# Mutations in an antibody Fv against a Weissella XRE family transcriptional regulator

The target was an XRE family transcriptional regulator from Weissella: MTELEIAAKKTKEKFDIARIKSGLGYKDVAAMLNVKPQQFSRALTGTQPRGIQIQKAAARIYNIEI

The starting Fv, with heavy (HC) and light (LC) chains each numbered sequentially: VH: EVQLVQSGGGLVQPGRSLRLSCTASGFTSSYDLMSWVRQAPGKGLEWVGFILNIRGRVTTEYAASVKGRFTISRDDSKSIAYLQMNSLKTEDTAVYYCTRLVGYELYWGQGTLVTVSS VL: DVVMTQSPLSLPVTPGEPASISCRSSQSLSEFLVSGNPDWYLQKPGQSPQLLIYLTDDRASGVPDRFSGSGSGTDFTLKISRVEAEDVGVYYCMQFPYLGVLTFGPGTKVDIK

Co-folded model of the target and the binder:
């Protein structure tokens, strides 16, 4: 597993924890961002600029550091 | 096009009440976060409170300086948010902005001046 | 609670020269955490704040590319590569220590020398 893949997995784990602790589901956050659920789901492990942008916005909503 | 249009400001005496309105246009959503921010003359921006609607579940929070005196409400059928300000103090004098988070960006109303003075 | 600071608080500039504004958030032991993805606003005299940069480094629509944002953790920077006369005003960094709550820096007043 590359360093980039390891970092992406750690980031996804942070979102999974935040979802459970907050009770705010991925569908809710995707809707708040005007992003389709499938695009949101792919973004949580993505490394492309659009995926990183979605991760930053979601981290803000969940109030976590990534 | 997202627009926030504010009304309801003015000059009031300490201890009195005033209600501000903020009308949103250009979108509809079952997920909606609206906040109030104020700016005293010559000072910086200060968060006042928010109202959040997620699938009909409404949550409000307030800054400590206004909690118990200010109430935020909304009428989703008209896309209006309200700031009810009771027991006003001279230190509440400010321009009041409503804001709305749409996607990644906060949108701001034009501001409404509230002056609390004898 | 999260405290935001900005440096400098006053920044006299000469048109055509670069400018840089720093924003720092405190770390907090409260249940509220800083997201680490600030927005930057410009408030021109008599106007409401206008968004320049969101999520640390993404330029808002219509914002000239002379504006750029950077940083991570608790330290963030707004840069103007070549200051123009219309850039005069007060610059604020802003973060969400928790959803819906907005925390602003004290502002940096940018003026022409």
């Amino acid at each position: 597993m590359t360093e980039l893949e390891i970092a992406a997995k750690k980031t996804k784990e942070k979102f999974d924890i935040a979802r459970i602790k907050s009770g705010l589901g991925y569908k809710d956050v995707a809707a708040m961002l005007n992003v389709k659920p499938q695009q949101f789901s792919r973004a949580l492990t993505g490394t492309q600029p659009r995926g990183i942008q979605i991760q930053k916005a979601a981290a803000r909503i969940y109030n976590i550091e990534i | 096009e997202v627009q926030l249009v504010q009304s309801g400001g003015g000059l009031v005496q300490p201890g009195r009440s005033l209600r501000l309105s903020c009308t949103a246009s250009g979108f509809t959503s079952s997920y909606d976060l609206m906040s109030w921010v104020r700016q005293a003359p010559g000072k910086g921006l200060e968060w006042v409170g928010f109202i959040l609607n997620i699938r009909g579940r409404v949550t409000t929070e307030y800054a400590a300086s206004v909690k118990g005196r200010f109430t935020i409400s909304r009428d989703d059928s008209k896309s209006i948010a309200y700031l009810q300000m009771n027991s006003l103090k001279t230190e509440d004098t400010a321009v009041y902005y409503c804001t709305r988070l749409v996607g990644y960006e906060l949108y701001w109303g034009q501001g409404t001046l509230v002056t609390v003075s004898s | 609670d999260v405290v935001m600071t900005q440096s400098p608080l006053s920044l006299p500039v000469t048109p055509g020269e670069p400018a840089s504004i720093s924003c720092r958030s405190s770390q907090s032991l409260s249940e509220f955490l800083v997201s680490g993805n600030p927005d930057w606003y410009l408030q021109k005299p008599g106007q409401s704040p206008q968004l320049l940069i969101y999520l640390t480094d993404d330029r808002a629509s219509g914002v000239p590319d002379r504006f750029s944002g950077s940083g991570s953790g608790t330290d963030f920077t707004l840069k103007i590569s070549r200051v123009e006369a219309e850039d005069v005003g007060v610059y604020y960094c802003m973060q969400f220590p928790y959803l819906g709550v907005l925390t602003f820096g004290p502002g940096t007043k940018v003026d022409i020398k």

Every structure and binding outcome here came from prediction, and none was measured.

Design 1. With HC I54N and HC Y104H, predicted affinity decreased relative to the template, the best design so far and at this point the starting Fv. In CDR-H3, Y104 had packed against target L33, Q53 and A57, with a hydrogen bond to R50 and a backbone hydrogen bond to R60. HC I54, in CDR-H2, had only grazed target L24. The variant could not be placed reliably. A smaller, more polar ring may have filled the Y104 site poorly, but the two mutations were not separated.

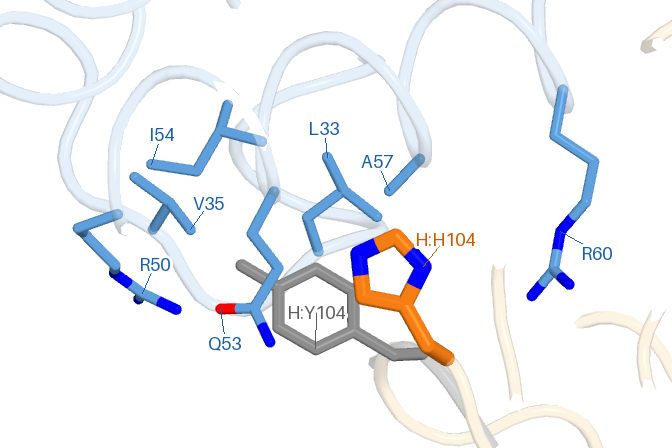
HC Y104H laid onto the template's pose near target L33, R50, Q53, A57 and R60, with the old side chain gray, the new one orange and target residues blue. Only one of the repeated predictions is pictured each time, with dashes for its possible hydrogen bonds; some don't hold up in repeat predictions, and the text doesn't count them.

Design 2. The binder bearing LC N37L was predicted to stick to the target better than the template. This CDR-L1 position packed against target K56 before and after. Nearby, LC L33 gained packing on target E65, while LC S35 lost its packing on R60. Leucine offers more aliphatic carbon than asparagine, which may have suited the hydrocarbon stem of the lysine. This design became the template.

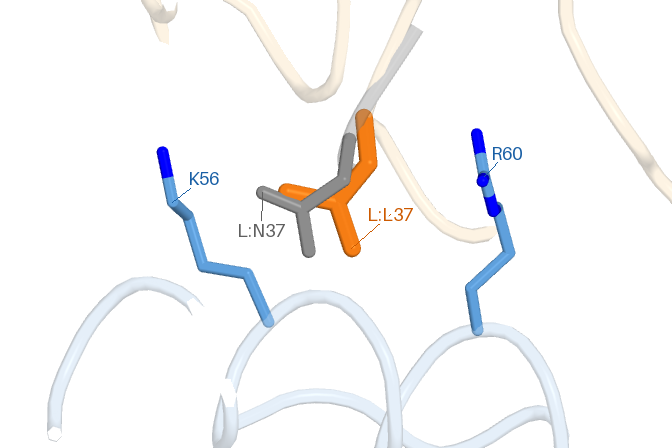
LC N37L beside target K56 and R60.

Design 3. Carrying LC F96L, the binder underperformed the template in predicted binding. Both residues at this CDR-L3 position packed on target R60, so no lost contact explained the drop. An aromatic face can interact favorably with arginine's flat, charged end, and leucine probably made a poorer partner. The template kept F96.

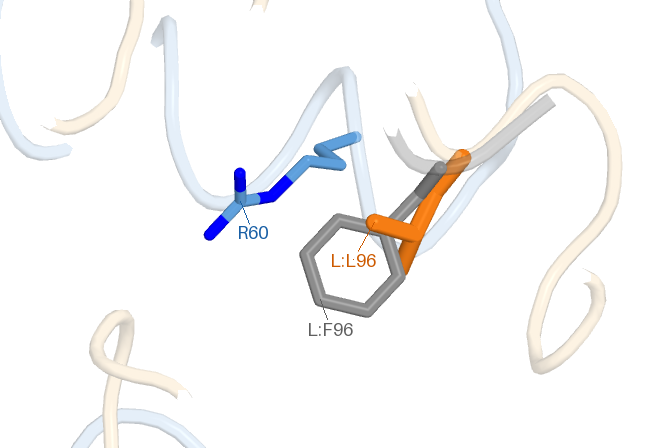
LC F96L beside target R60.

Design 4. Together, LC L55P and LC F96L made the binder stick far less tightly in the prediction. L55, in CDR-L2, had packed on target K56, A57 and R60 and formed a backbone hydrogen bond to K56, while F96 had also rested on R60. No dependable pose emerged. Because F96L alone had cost less, proline probably added to the damage, perhaps by constraining the backbone and removing leucine's reach.

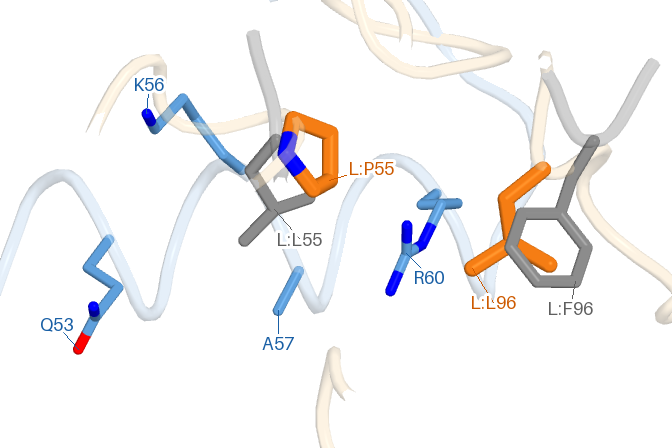
LC L55P and LC F96L laid onto the template's pose near target Q53, K56, A57 and R60.

Design 5. Introducing HC Y104N and LC D58V greatly decreased predicted affinity. Asparagine removed the ring that had lain against target L33, Q53 and A57. Valine removed the CDR-L2 carboxylate that had formed a salt bridge with target K56. The complex was too uncertain to read new contacts from, and either loss could have been responsible.

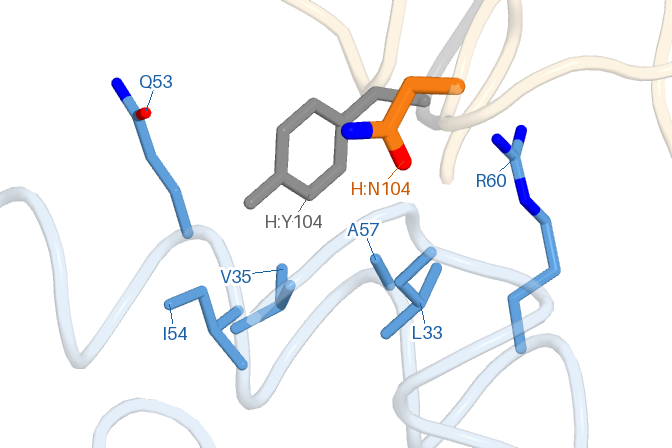
HC Y104N near target L33, V35, Q53, A57 and R60.

Design 6. For the variant with HC R55H and LC D58Q, computed affinity fell far below the template's. HC R55, in CDR-H2, had formed a salt bridge with target D28, and LC D58 with target K56. Histidine is shorter than arginine and mostly neutral, and glutamine is uncharged. No reliable binding mode was found, which suggested that at least one of these charge pairs mattered.

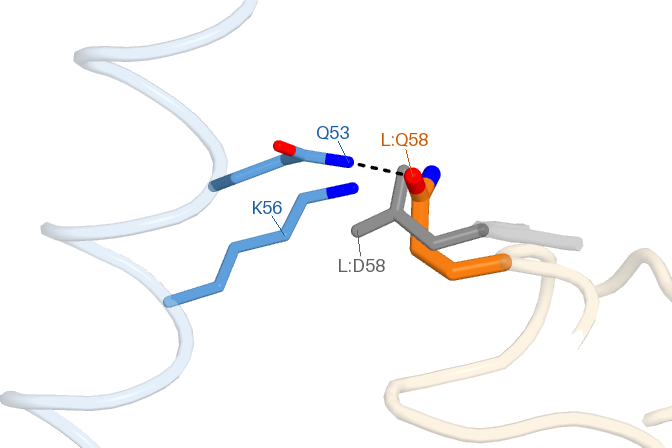
LC D58Q near target Q53 and K56.

Design 7. The binder bearing HC I54L and LC L37P was expected to stick much worse than the template. HC I54 had packed on target L24, and LC L37 on target K56, but the variant had no well-defined position on the target. Proline could have distorted CDR-L1, whereas leucine kept isoleucine's nonpolar character with different branching. Proline looked the likelier cause, though neither mutation was tested alone.

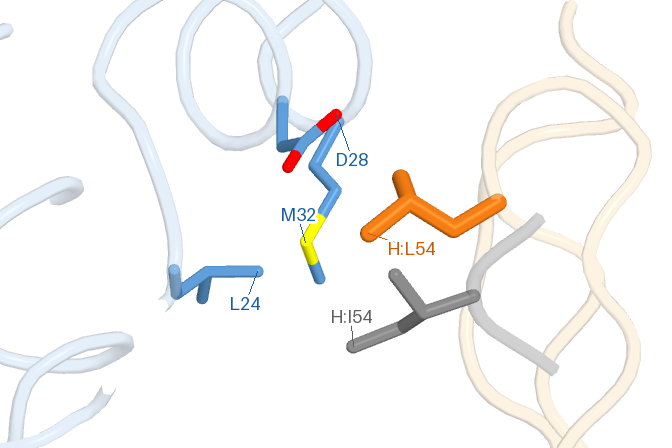
HC I54L near target L24, D28 and M32.

Design 8. Carrying HC Y31D and HC Y104Q, the binder fell far short of the template in predicted binding. Y31, in CDR-H1, had hydrogen-bonded to target D28 and packed on D28, A31 and M32. Aspartate would bring a negative charge close to D28, while glutamine would take the ring away from target L33 and A57. Both were plausible liabilities, and no trustworthy pose was available to distinguish them.

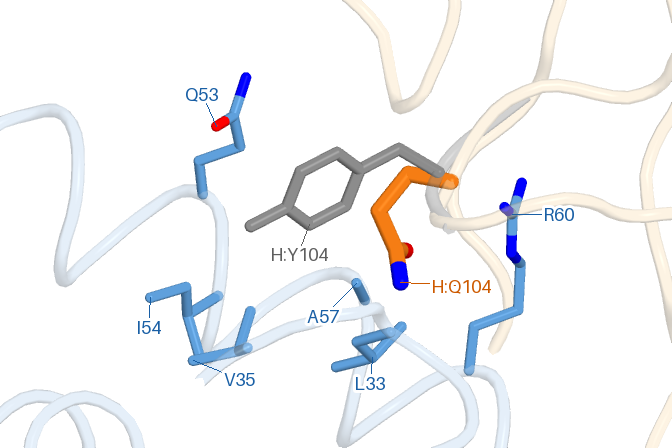
HC Y104Q laid onto the template's pose near target L33, V35, Q53, A57 and R60.

Design 9. LC L37Q left the binder predicted to stick about as tightly as before. Glutamine still packed on target K56, although the pose shifted and LC L33 lost its packing on target E65. The position therefore seemed not to require a wholly nonpolar residue. Glutamine has one more methylene than the original asparagine, which may have been enough to lie along the lysine. The template kept L37.

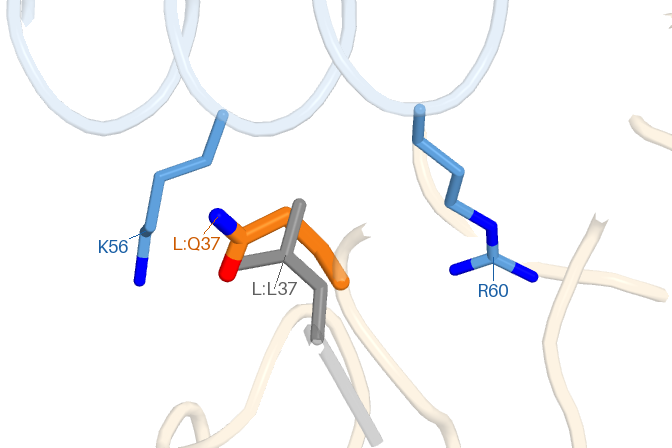
LC L37Q beside target K56 and R60.

Design 10. Introducing LC S35N and LC L99R decreased predicted affinity. In CDR-L1, N35 packed on target N63, which serine had only brushed, and LC L33 made a backbone hydrogen bond to N63 while leaving E65. In CDR-L3, L99 had packed on target I61, but arginine found no consistent partner. HC Y31 also lost its hydrogen bond and packing with target D28. These losses apparently outweighed the gains at N63, though neither mutation could be singled out.

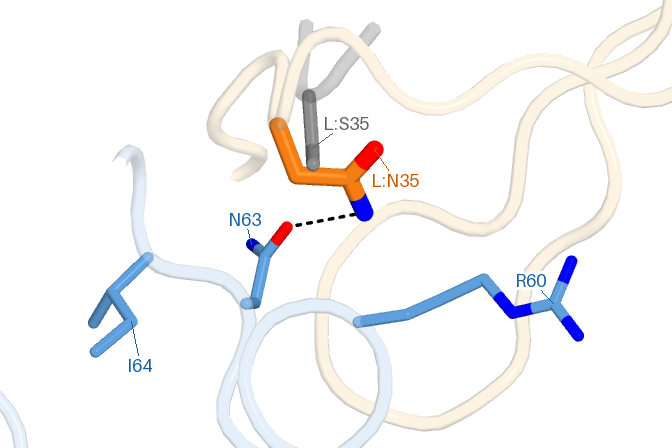
LC S35N near target R60, N63 and I64.

Design 11. With LC L55F and LC F96E, modelled affinity decreased steeply relative to the template. Both original residues had packed on target R60, and L55 also on K56 and A57. No convincing pose remained. Phenylalanine may have been too bulky at LC 55, or glutamate, despite a charge complementary to R60, may have been a poor substitute for the ring at LC 96.

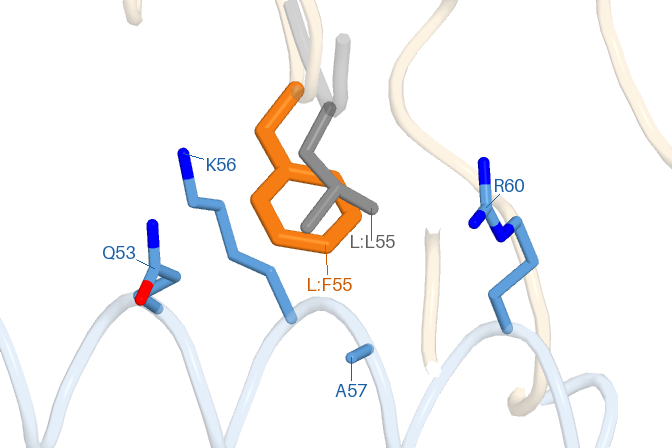
LC L55F laid onto the template's pose near target Q53, K56, A57 and R60.

Design 12. The binder bearing HC Y104D and LC L33V was predicted to stick far worse than the template. Y104 had covered target L33, Q53 and A57, while LC L33, in CDR-L1, had packed on target E65. The variant could not be positioned with confidence. Burying a carboxylate against nonpolar residues is costly, so aspartate was the more obvious suspect, although this pair did not establish it.

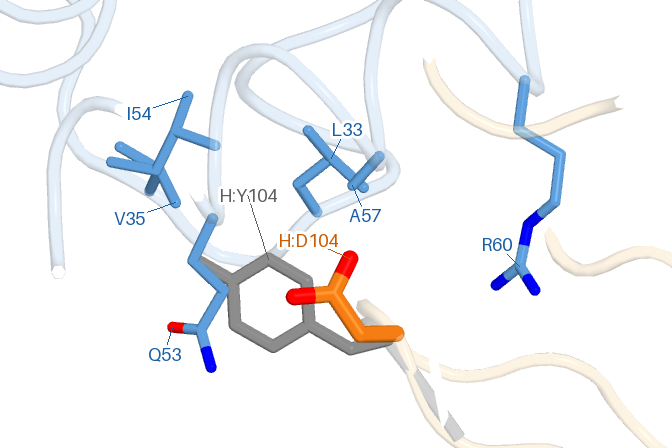
HC Y104D laid onto the template's pose near target L33, V35, Q53, A57 and R60.

Design 13. Carrying LC L33V and LC L99R, the binder underperformed the template in predicted binding. Valine traded packing on target E65 for packing and a backbone hydrogen bond at N63. Arginine again failed to replace leucine's contact with target I61, and HC I54 lost its packing on target L24. Both designs containing L99R had declined, which pointed toward that mutation without isolating it. L33V was at least compatible with a defined pose, adding to the suspicion of Y104D in design 12.

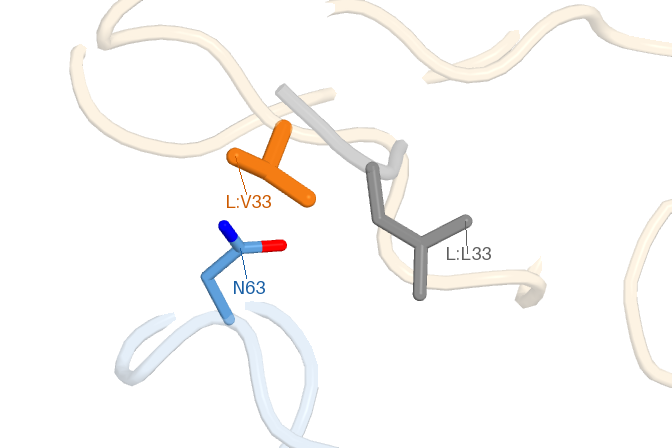
LC L33V near target N63, with the template binder laid onto the new pose.

Design 14. HC Y104K and LC F96W made the binder stick much less tightly in the model. Lysine replaced the ring on target L33, Q53 and A57 with a flexible cation, in a site flanked by target R50 and R60. Tryptophan kept an aromatic residue where F96 had met R60, but a larger one. Without a credible pose, charge repulsion and crowding both remained possible explanations.

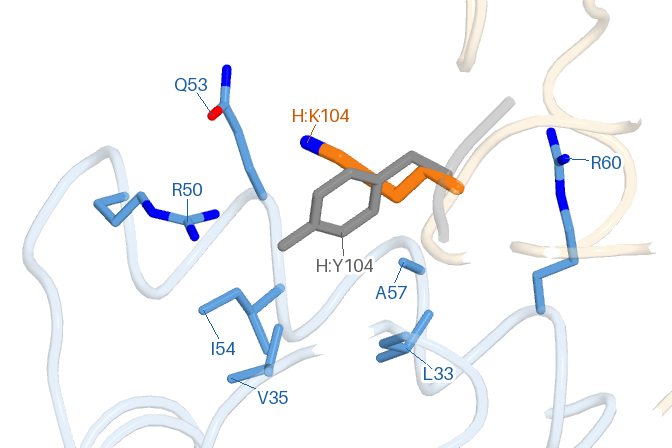
HC Y104K near target L33, R50, Q53, A57 and R60.

Design 15. Introducing HC Y104F and LC Y98T increased predicted affinity. F104 kept the packing on target L33, Q53 and A57 and the backbone hydrogen bond to R60, and it added packing on V35 and R50. In CDR-L3, T98 only skimmed target N63, where tyrosine had packed. A ring without a hydroxyl may have settled better into the partly nonpolar site, but the gain belonged to the pair. Both mutations entered the template.

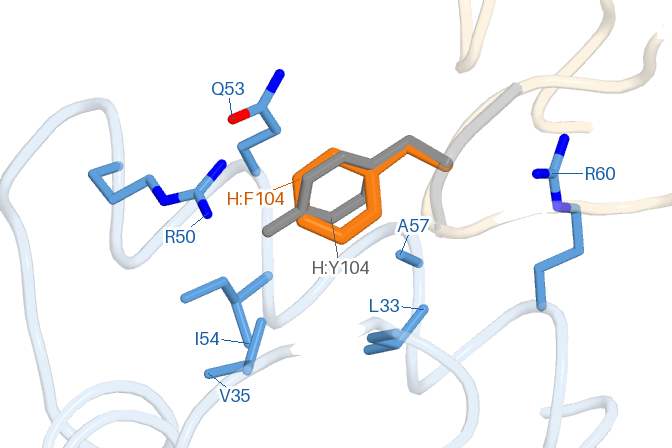
HC Y104F among target L33, V35, R50, Q53, A57 and R60.

Design 16. For the variant with LC P97V and LC T98K, predicted affinity increased relative to the template. Valine kept proline's backbone hydrogen bond to target N63, and lysine, like threonine, made only glancing contact with N63. The contacts did not explain the improvement. Removing proline may have let CDR-L3 relax, but neither mutation was tried separately. Both were carried forward.

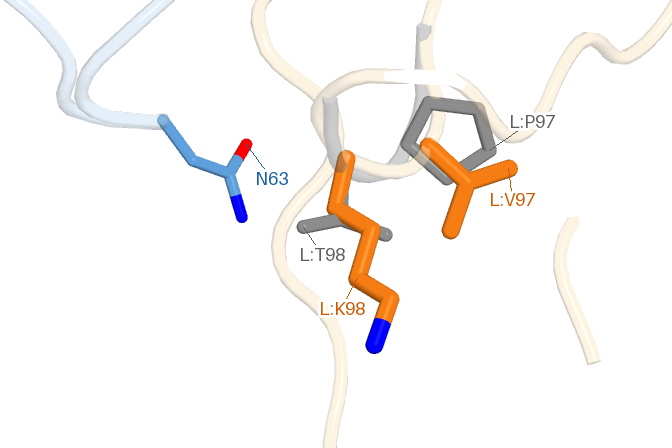
LC P97V and LC T98K near target N63.

Design 17. The binder bearing LC L99Q was expected to stick far worse than the template. Leucine had packed on target I61, whereas glutamine only grazed S22, L24 and I61. The backbone hydrogen bond from LC V97 to target N63 also disappeared. This single mutation suggested that a nonpolar side chain on I61 helped seat CDR-L3, in agreement with both L99R designs.

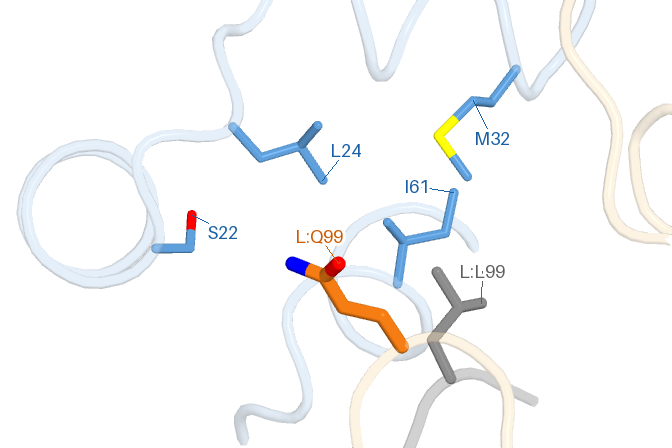
LC L99Q near target S22, L24, M32 and I61.

Design 18. Carrying HC D32V and HC L52R, the binder greatly underperformed the template in predicted binding. Neither position, in CDR-H1 and CDR-H2 respectively, made lasting contact with the target before or after. Yet HC F104 lost its packing on target V35, and LC L37 its packing on R60. The effect was presumably indirect, perhaps through altered support for the binding loops.

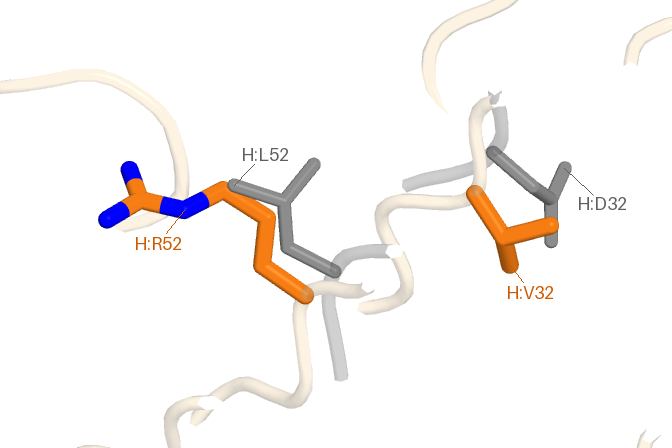
HC L52R and HC D32V, with no target residue close enough to be drawn.

The best overall was design 16, which differed from the start by HC Y104F and LC N37L, P97V and Y98K. It was predicted to bind far better than the starting Fv, with moderate confidence in the modelled interface.

Its sequence was: VH: EVQLVQSGGGLVQPGRSLRLSCTASGFTSSYDLMSWVRQAPGKGLEWVGFILNIRGRVTTEYAASVKGRFTISRDDSKSIAYLQMNSLKTEDTAVYYCTRLVGFELYWGQGTLVTVSS VL: DVVMTQSPLSLPVTPGEPASISCRSSQSLSEFLVSGLPDWYLQKPGQSPQLLIYLTDDRASGVPDRFSGSGSGTDFTLKISRVEAEDVGVYYCMQFVKLGVLTFGPGTKVDIK

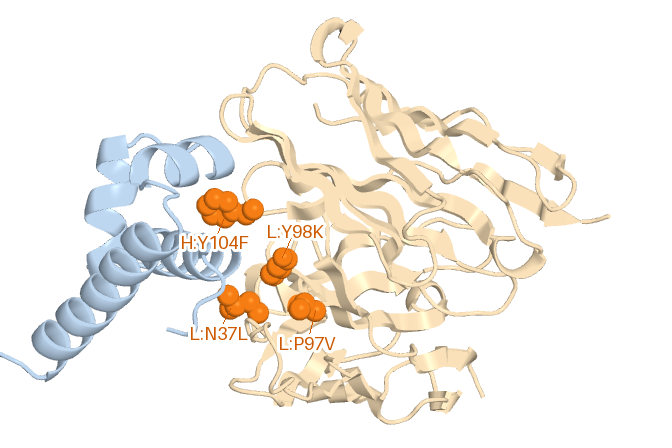
The final complex, with the target pale blue, the binder pale orange and side chains that differ from the start as orange spheres.

Against this target, the predictions favored aromatic and aliphatic packing bordered by complementary charges. HC F104 covered target L33, V35, R50, Q53, I54 and A57, with a backbone hydrogen bond to R60. Phenylalanine or tyrosine suited that position. Every design with a more polar or charged replacement fared worse, although each carried a second mutation.

Around target K56 and R60, the favored design used LC L55 and LC L37 for packing, with glutamine about as good at LC 37. It paired LC D57 and D58 with K56 and LC D39 with R60, and LC Y54 hydrogen-bonded to Q53. Single mutations supported phenylalanine over leucine at LC 96, against R60, and leucine over glutamine at LC 99, against I61. Near target N63, LC V97 supplied a backbone hydrogen bond, and a large ring at LC 98 appeared unnecessary. On the other side of the interface, HC Y31 and R55 engaged target D28, and HC I54 packed on L24.

The predictions argued most directly against losing the ring at LC 96 or making LC 99 polar. On the weaker evidence of paired mutations, they also disfavored proline at LC 37 or 55, aspartate at HC 31, removing the charges at HC 55 and LC 58, and changing HC D32 and L52, even though those last two lay outside the contact surface.